Engineer: The target is a bacterial MIP18 family-like domain-containing protein: MSDANTPMEGTPLIQPSTTDHPLYDNVVEACRSVYDPEIPVNIQDLGLIYTIKINDENEVKVLMSLTAPGCPVAGEMPGWVADAIEPLAGVKTVDVELVWEPQWGMDMMSDEARLELGFM

The starting minibinder is: SLDDELRERIRDYLEFAIYYQNYFVQYRKGKGSKEELEKLEREYEEWRKFMREVIKEYRERKRREQ

In silico complex, binder last:
């Protein structure tokens, strides 16, 4: 019984999103408004948003990655994501964190994005 | 066609970006050299500049197709 809900050892550590929260769909749509500056696909369809957590106080935590480390402008895109989410009605705070594991790859893109870019 | 050329450029960029990201992760684990990472960083910046022009052209073309 409990084994069905326990992550298998060695499973990549993408934390589950709070998909049942009333604000979740609005936050996802906000992420769809943010585009990668080098690829004509929004960051949600690219698969760069790994986790959206929203607690009972409507504090939003986002874990995301990038297609490559962006040094000297590292961290600008998390600010764009925060700027898209903060004005949503009901959102109290937004914290967006960059993570590098698991490493982003093309297989994380939505089927729609893969088809648009000709990767199917 | 020109649309195929744009897709090819995006693919080339992503292949580079994934290579650079992988090198960066390995470097954090103590592998590779700082000199090569810095070279990849400079190449990445040139790719970013190039891709911004590619995306600008792509968006202009999408508008004209209406």
């Amino acid at each position: 019984m409990s084994d069905a809900n326990t992550p298998m050892e060695g499973t990549p550590l993408i934390q589950p999103s709070t998909t049942d929260h009333p604000l979740y769909d609005n936050v996802v749509e906000a992420c769809r408004s943010v585009y990668d500056p080098e690829i004509p696909v929004n960051i949600q369809d690219l698969g760069l948003i790994y986790t959206i957590k929203i607690n009972d106080e409507n504090e939003v935590k986002v874990l995301m990655s990038l297609t490559a480390p962006g040094c000297p402008v590292a961290g600008e895109m998390p600010g764009w994501v925060a700027d898209a989410i903060e004005p949503l009605a009901g959102v109290k705070t937004v914290d967006v964190e960059l993570v590098w594991e698991p490493q982003w790859g093309m297989d994380m893109m939505s089927d729609e994005a893969r088809l648009e870019l000709g990767f199917m | 066609s020109l649309d195929d050329e744009l897709r090819e450029r995006i693919r080339d960029y992503l292949e580079f970006a994934i290579y650079y990201q992988n090198y960066f992760v390995q470097y954090r684990k103590g592998k590779g050299s700082k000199e090569e990472l810095e070279k990849l960083e400079r190449e990445y910046e040139e790719w970013r500049k190039f891709m911004r022009e590619v995306i600008k052209e792509y968006r202009e073309r999408k508008r004209r197709e209406q």

Analyst: Every structure and binding effect here is computed, and none is measured.

Engineer: The first candidate changes the binder's L to Q at position 14. What does that do?

Analyst: L14, in the first helix, lies against target I39, W104, M106 and F119. Predicted binding is sharply reduced, and no reliable pose emerges. A polar amide probably suits this hydrophobic patch poorly.

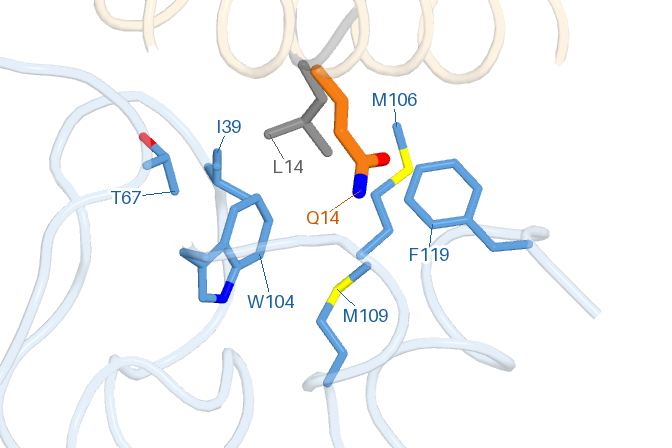
L to Q at position 14, overlaid on the parent's pose near target I39, W104, M106 and F119, with the old side chain gray, the new orange and target residues blue. In every panel, a dashed line is a polar contact in that particular model; the text goes by what most predictions agree on, which may be fewer bonds.

Engineer: What about F to L at position 24 with R to P at position 59?

Analyst: F24 rests on target P69 and W100, while R59, in the second helix, has no lasting contact. Computed binding goes down, and the placement becomes uncertain. Either losing the ring or putting proline into a helix could be responsible.

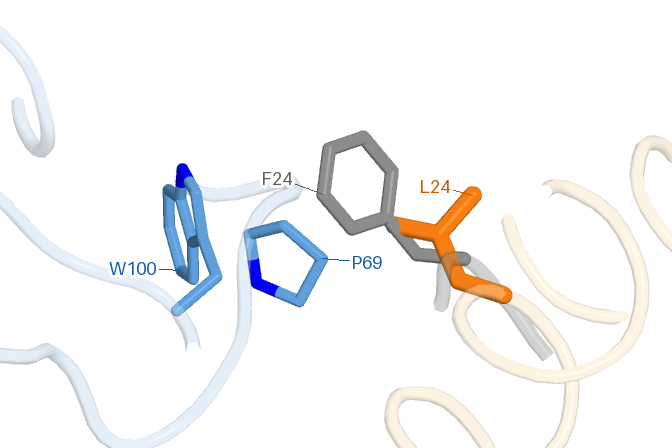
F to L at position 24, beside target P69 and W100.

Engineer: And R to V at position 28?

Analyst: R28 leans on target W100. Predicted binding is reduced, with no dependable pose. Valine may be too short to reach the tryptophan.

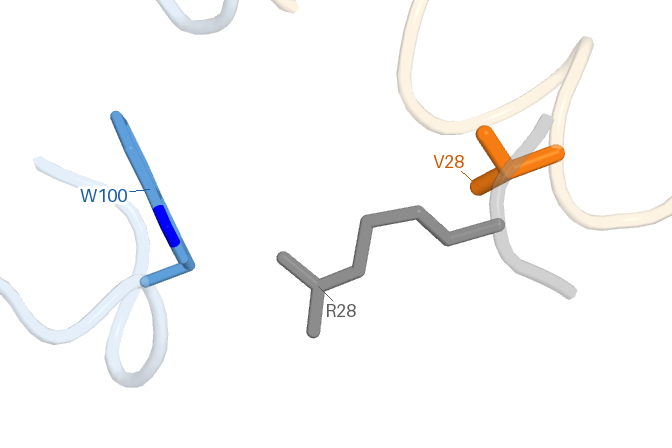
R to V at position 28, beside target W100.

Engineer: How does E to Y at position 15 fare?

Analyst: E15 only grazes target M106. Predicted binding is essentially unchanged. Tyrosine settles against M106, but that contact seems to add little.

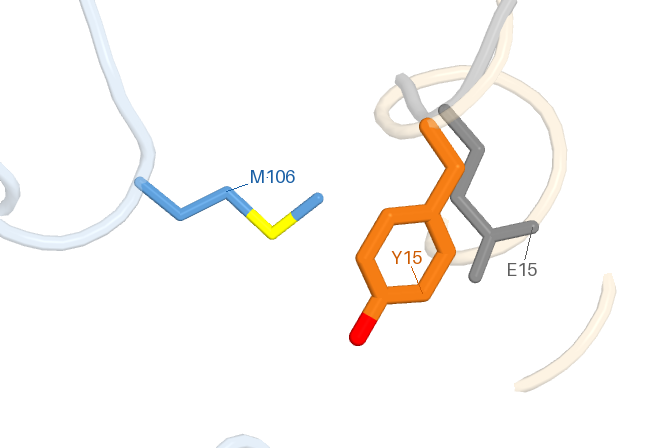
E to Y at position 15, beside target M106.

Engineer: Next is Q to R at position 21.

Analyst: Q21 hydrogen-bonds to the target backbone at L66, T67 and W104, and touches P69 and Q103. Predicted binding is improved, making this the parent sequence. Arginine bonds to target S65 and the backbone of L66 and W100, and lies against T67, W100 and W104. Its reach and hydrogen-bond donors probably suit these loops. Binder Y20 also gains a bond to target G70's backbone.

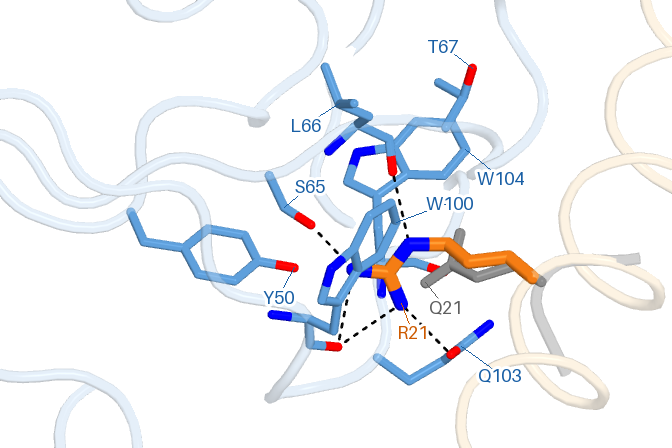
Q to R at position 21, among target S65, L66, T67, W100 and W104.

Engineer: Suppose we pair I to L at position 18 with R to Q at position 21?

Analyst: I18 touches target W104 and M106, and R21 makes those loop bonds. Computed binding goes down, and the pose is unreliable. Giving up arginine plausibly hurts, though leucine may contribute.

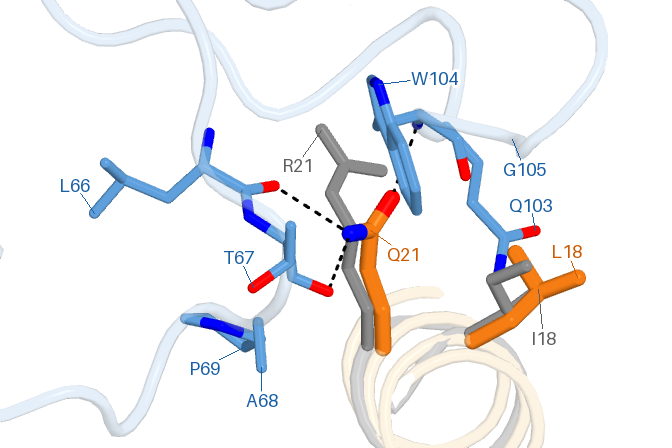
I to L at position 18 and R to Q at position 21, near target L66, T67, Q103 and W104.

Engineer: What of Y to F at position 20 plus Y to R at position 44?

Analyst: Y20 covers target A68, P69 and G70, bonding to G70's backbone. Y44, from the second helix, meets A68, G70 and C71. Predicted binding is greatly reduced, leaving no trustworthy placement. The missing hydroxyl or the charge beside this nonpolar loop could explain it.

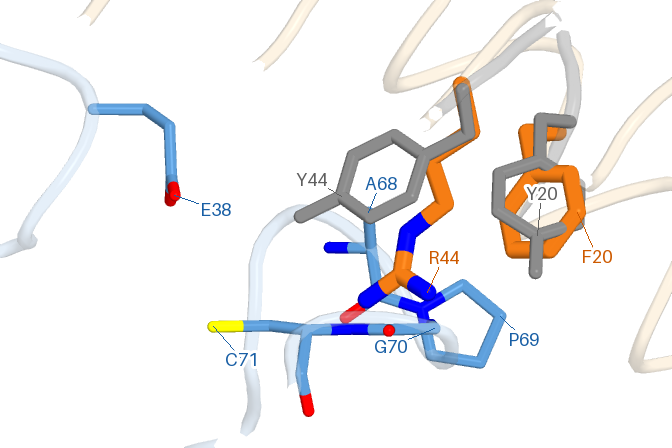
Y to F at position 20 and Y to R at position 44, overlaid on the parent's pose near target A68, P69, G70 and C71.

Engineer: Then R to Y at position 21 with K to D at position 29?

Analyst: R21 bonds to target S65, L66 and W100, and K29 forms a salt bridge with target E101. Computed binding goes down. Tyrosine keeps the W100 backbone bond but not the others, and aspartate loses the bridge. Both losses may matter.

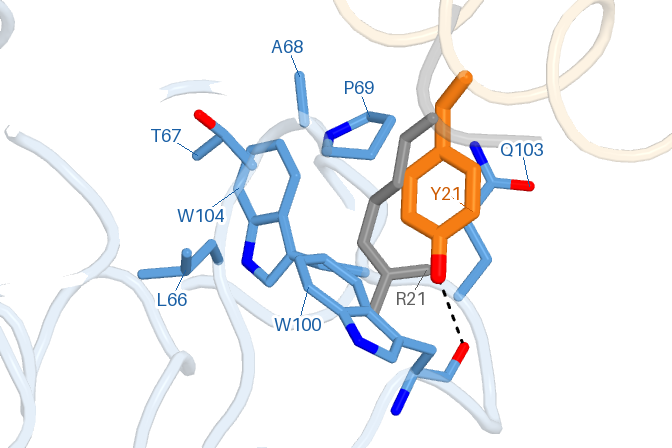
R to Y at position 21, among target L66, A68, P69, W100 and Q103.

Engineer: How about N to Q at position 22 and M to K at position 51?

Analyst: N22 touches target Q103, and M51 touches target E38. The pair reduces predicted binding. Glutamine scarcely reaches Q103, lysine meets E38 without forming a salt bridge, and binder I55 leaves target I39. The fit may simply be looser.

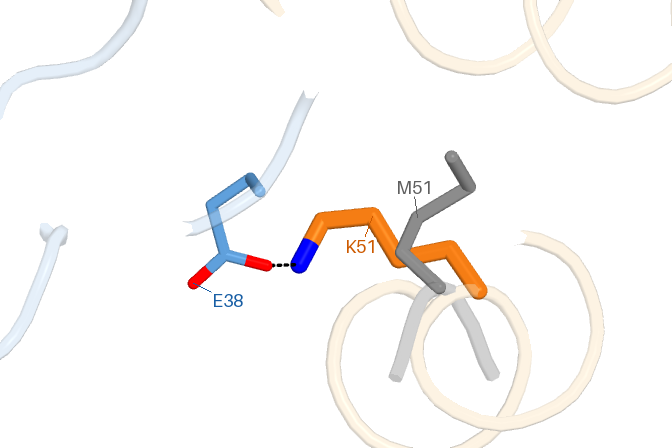
M to K at position 51, beside target E38.

Engineer: Now D to S at position 3 and R to S at position 7.

Analyst: D3 has no stable contact, while R7 bonds to target E116's backbone and touches L117. Predicted binding is greatly improved, and both edits enter the parent sequence. S7 bonds to target L117's backbone and sits against G118. A small residue may fit this spot better, though S3, still without contacts, could also help.

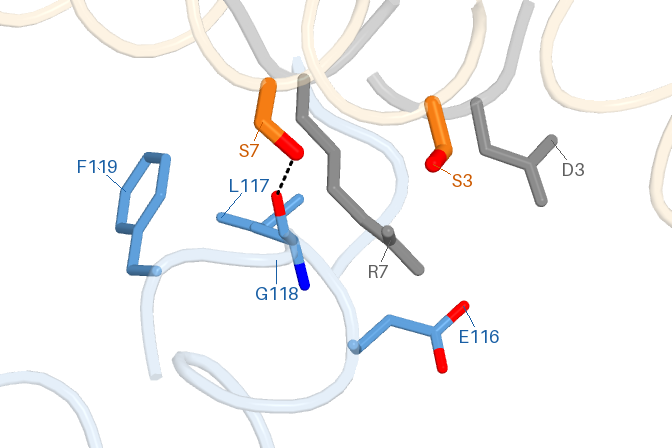
R to S at position 7 and D to S at position 3, with target E116, L117, G118 and F119.

Engineer: What happens with I to Y at position 10 and L to F at position 14?

Analyst: I10 touches target L117 and F119, and L14 occupies the patch around W104. Computed binding goes up, so this becomes the parent sequence. Y10 adds target P40 and a bond to E38's backbone, while F14 extends to M109 and L117. Together, the rings probably fill the hydrophobic surface better. Binder R48 also gains a salt bridge to target D36.

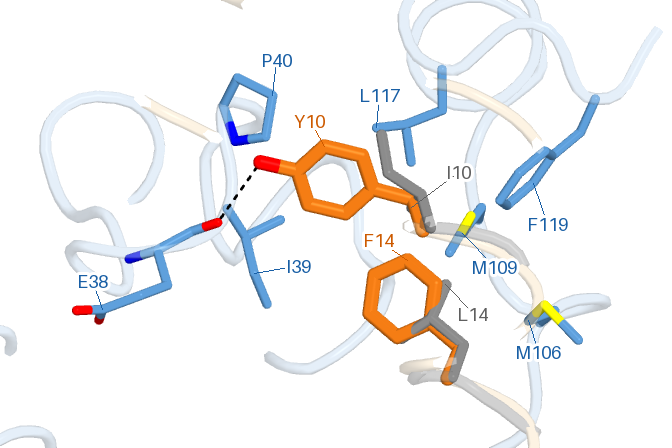
I to Y at position 10 and L to F at position 14, among target E38, P40, M109, L117 and F119.

Engineer: And Y to K at position 10 with A to E at position 17?

Analyst: Y10 spans target E38, P40, L117 and F119, whereas A17 just brushes T67 and A68. Computed binding goes down steeply. Lysine loses E38 and P40 but bonds to L117's backbone, and glutamate bonds to T67. Partly burying these charges may cost more than the bonds repay.

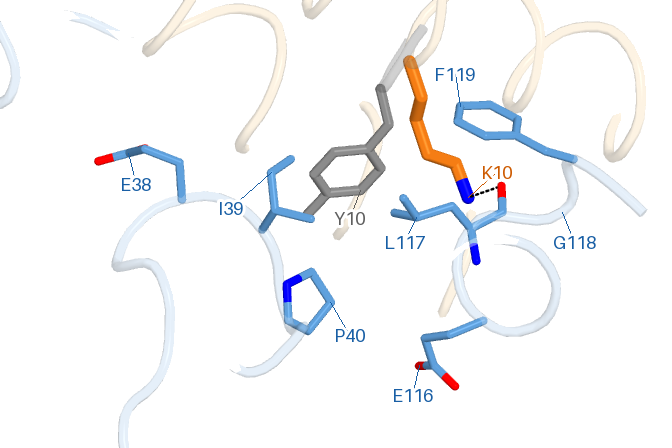
Y to K at position 10, near target E38, P40, L117 and F119.

Engineer: What does S to K at position 7 do?

Analyst: S7 holds the bond to target L117's backbone. Predicted binding is much reduced. Lysine still touches G118, but that bond disappears, as does binder Y10's contact with target F119. With the earlier arginine, this suggests long, positive side chains fit poorly here.

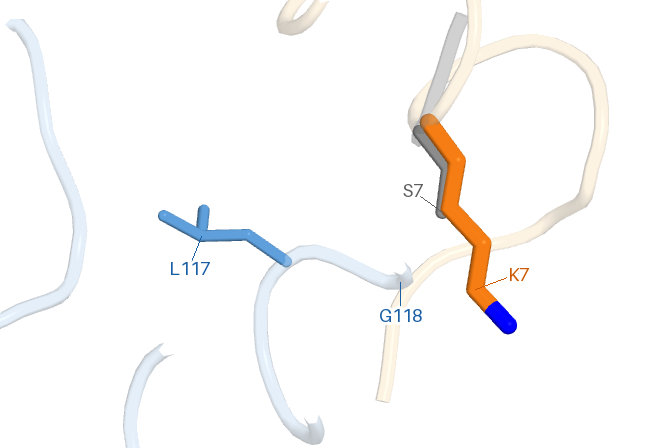
S to K at position 7, beside target L117 and G118.

Engineer: Consider R to L at position 11 with K to F at position 62.

Analyst: R11 rests on target F119, and K62 pairs with target E116. Computed binding goes down. Leucine keeps F119 and adds M106, but phenylalanine finds no steady partner. The lost salt bridge is a plausible cause, though it is not isolated.

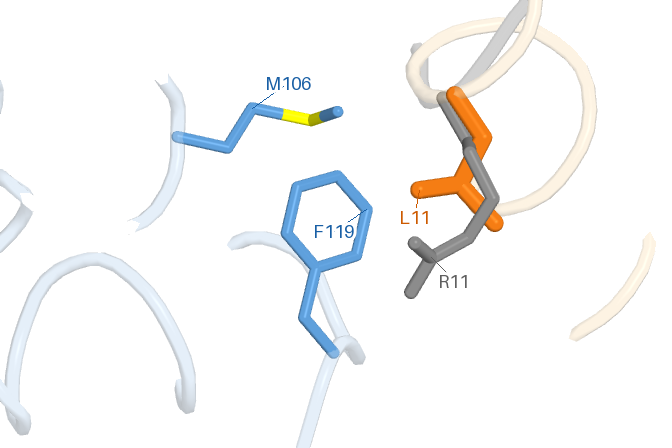
R to L at position 11, beside target M106 and F119.

Engineer: And I to T at position 18?

Analyst: I18 lies along target W104, G105 and M106. Predicted binding stays about level. Threonine keeps W104, and its backbone bonds to target Q103, perhaps offsetting the lost packing.

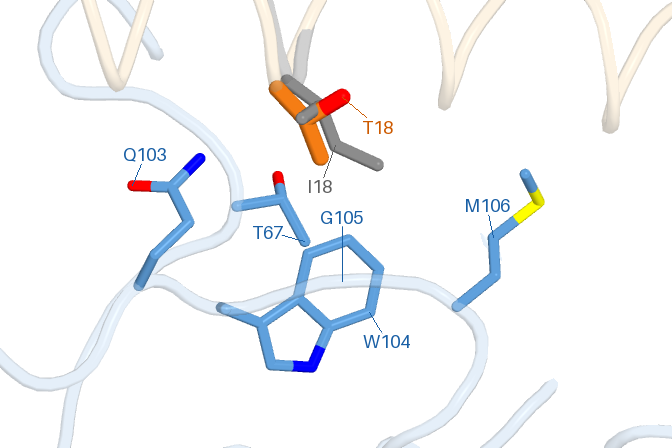
I to T at position 18, near target Q103, W104, G105 and M106.

Engineer: How do Y to A at position 10 and N to Q at position 22 fare?

Analyst: Y10 reaches from target E38 to F119, and N22 now hydrogen-bonds to target Q103. Predicted binding is reduced. Alanine retains only F119, and glutamine touches Q103 without bonding. The space left by the ring is a likely cost, though both edits may count.

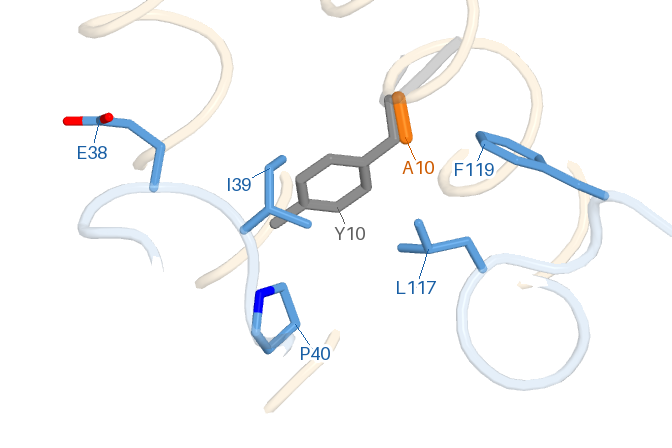
Y to A at position 10, near target E38, P40, L117 and F119.

Engineer: What about N to R at position 22 and R to E at position 61?

Analyst: N22 bonds to target Q103, and R61 makes no consistent contact. Computed binding is effectively unchanged. Arginine touches Q103 without that bond, and glutamate stays unengaged. The bond may be dispensable, or offset by binder I18's new backbone bond to Q103.

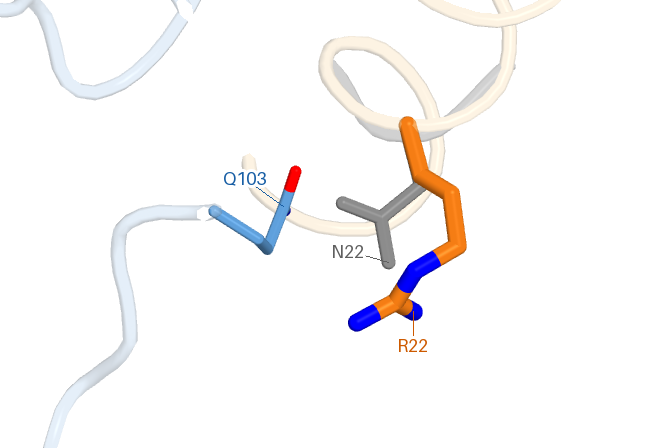
N to R at position 22, beside target Q103.

Engineer: Take F to N at position 14 with E to S at position 41.

Analyst: F14 fills the target's hydrophobic patch, while E41 hardly touches target G70. Predicted binding is heavily reduced, and the binder docks differently. Asparagine bonds to the backbone of target S33 and Y35, and serine has no steady contact. As with glutamine earlier, an amide at 14 probably cannot anchor the helix.

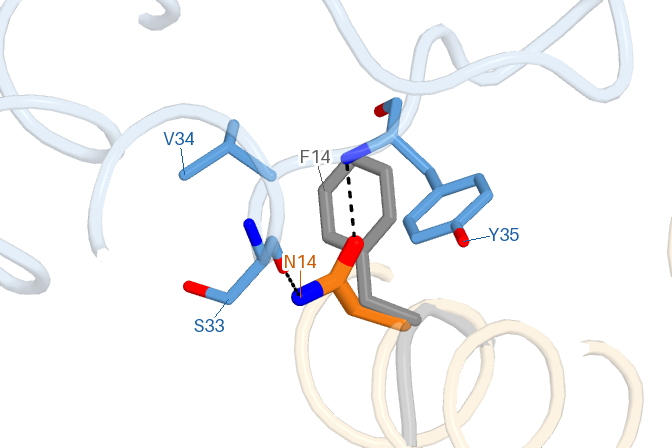
F to N at position 14, with the earlier binder overlaid on the new pose near target S33, V34 and Y35.

Engineer: Which design comes out best overall?

Analyst: The one carrying S3, S7, Y10, F14 and R21. Its modelled interface is confident, and its predicted binding is greatly improved over the start.

Its sequence is: SLSDELSERYRDYFEFAIYYRNYFVQYRKGKGSKEELEKLEREYEEWRKFMREVIKEYRERKRREQ

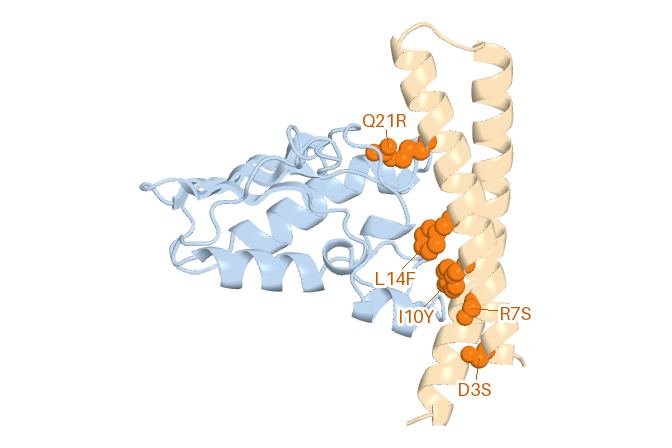
The final complex, with the target pale blue, the binder pale orange and side chains that differ from the start as orange spheres.

Engineer: So what does this target want from a binder?

Analyst: The predictions favor a large hydrophobic residue at binder position 14, against target I39, W104, M106 and F119, ideally phenylalanine paired with tyrosine at 10. They favor a small serine at 7, bonding to target L117's backbone, and arginine at 21, reaching target S65, L66 and W100. Binder R28 is worth keeping too.

Less certainly, since these were edited only in pairs, they favor aromatics at 20, 24 and 44 over the target's A68 to C71 loop, and lysines at 29 and 62 facing target E101 and E116. Binder R48 and R52, never edited, supply further salt bridges to target D36 or E38. Positions 15, 18 and 61 tolerate some change.

They disfavor amides at 14, lysine at 7 and valine at 28, and probably a charged or tiny residue at 10.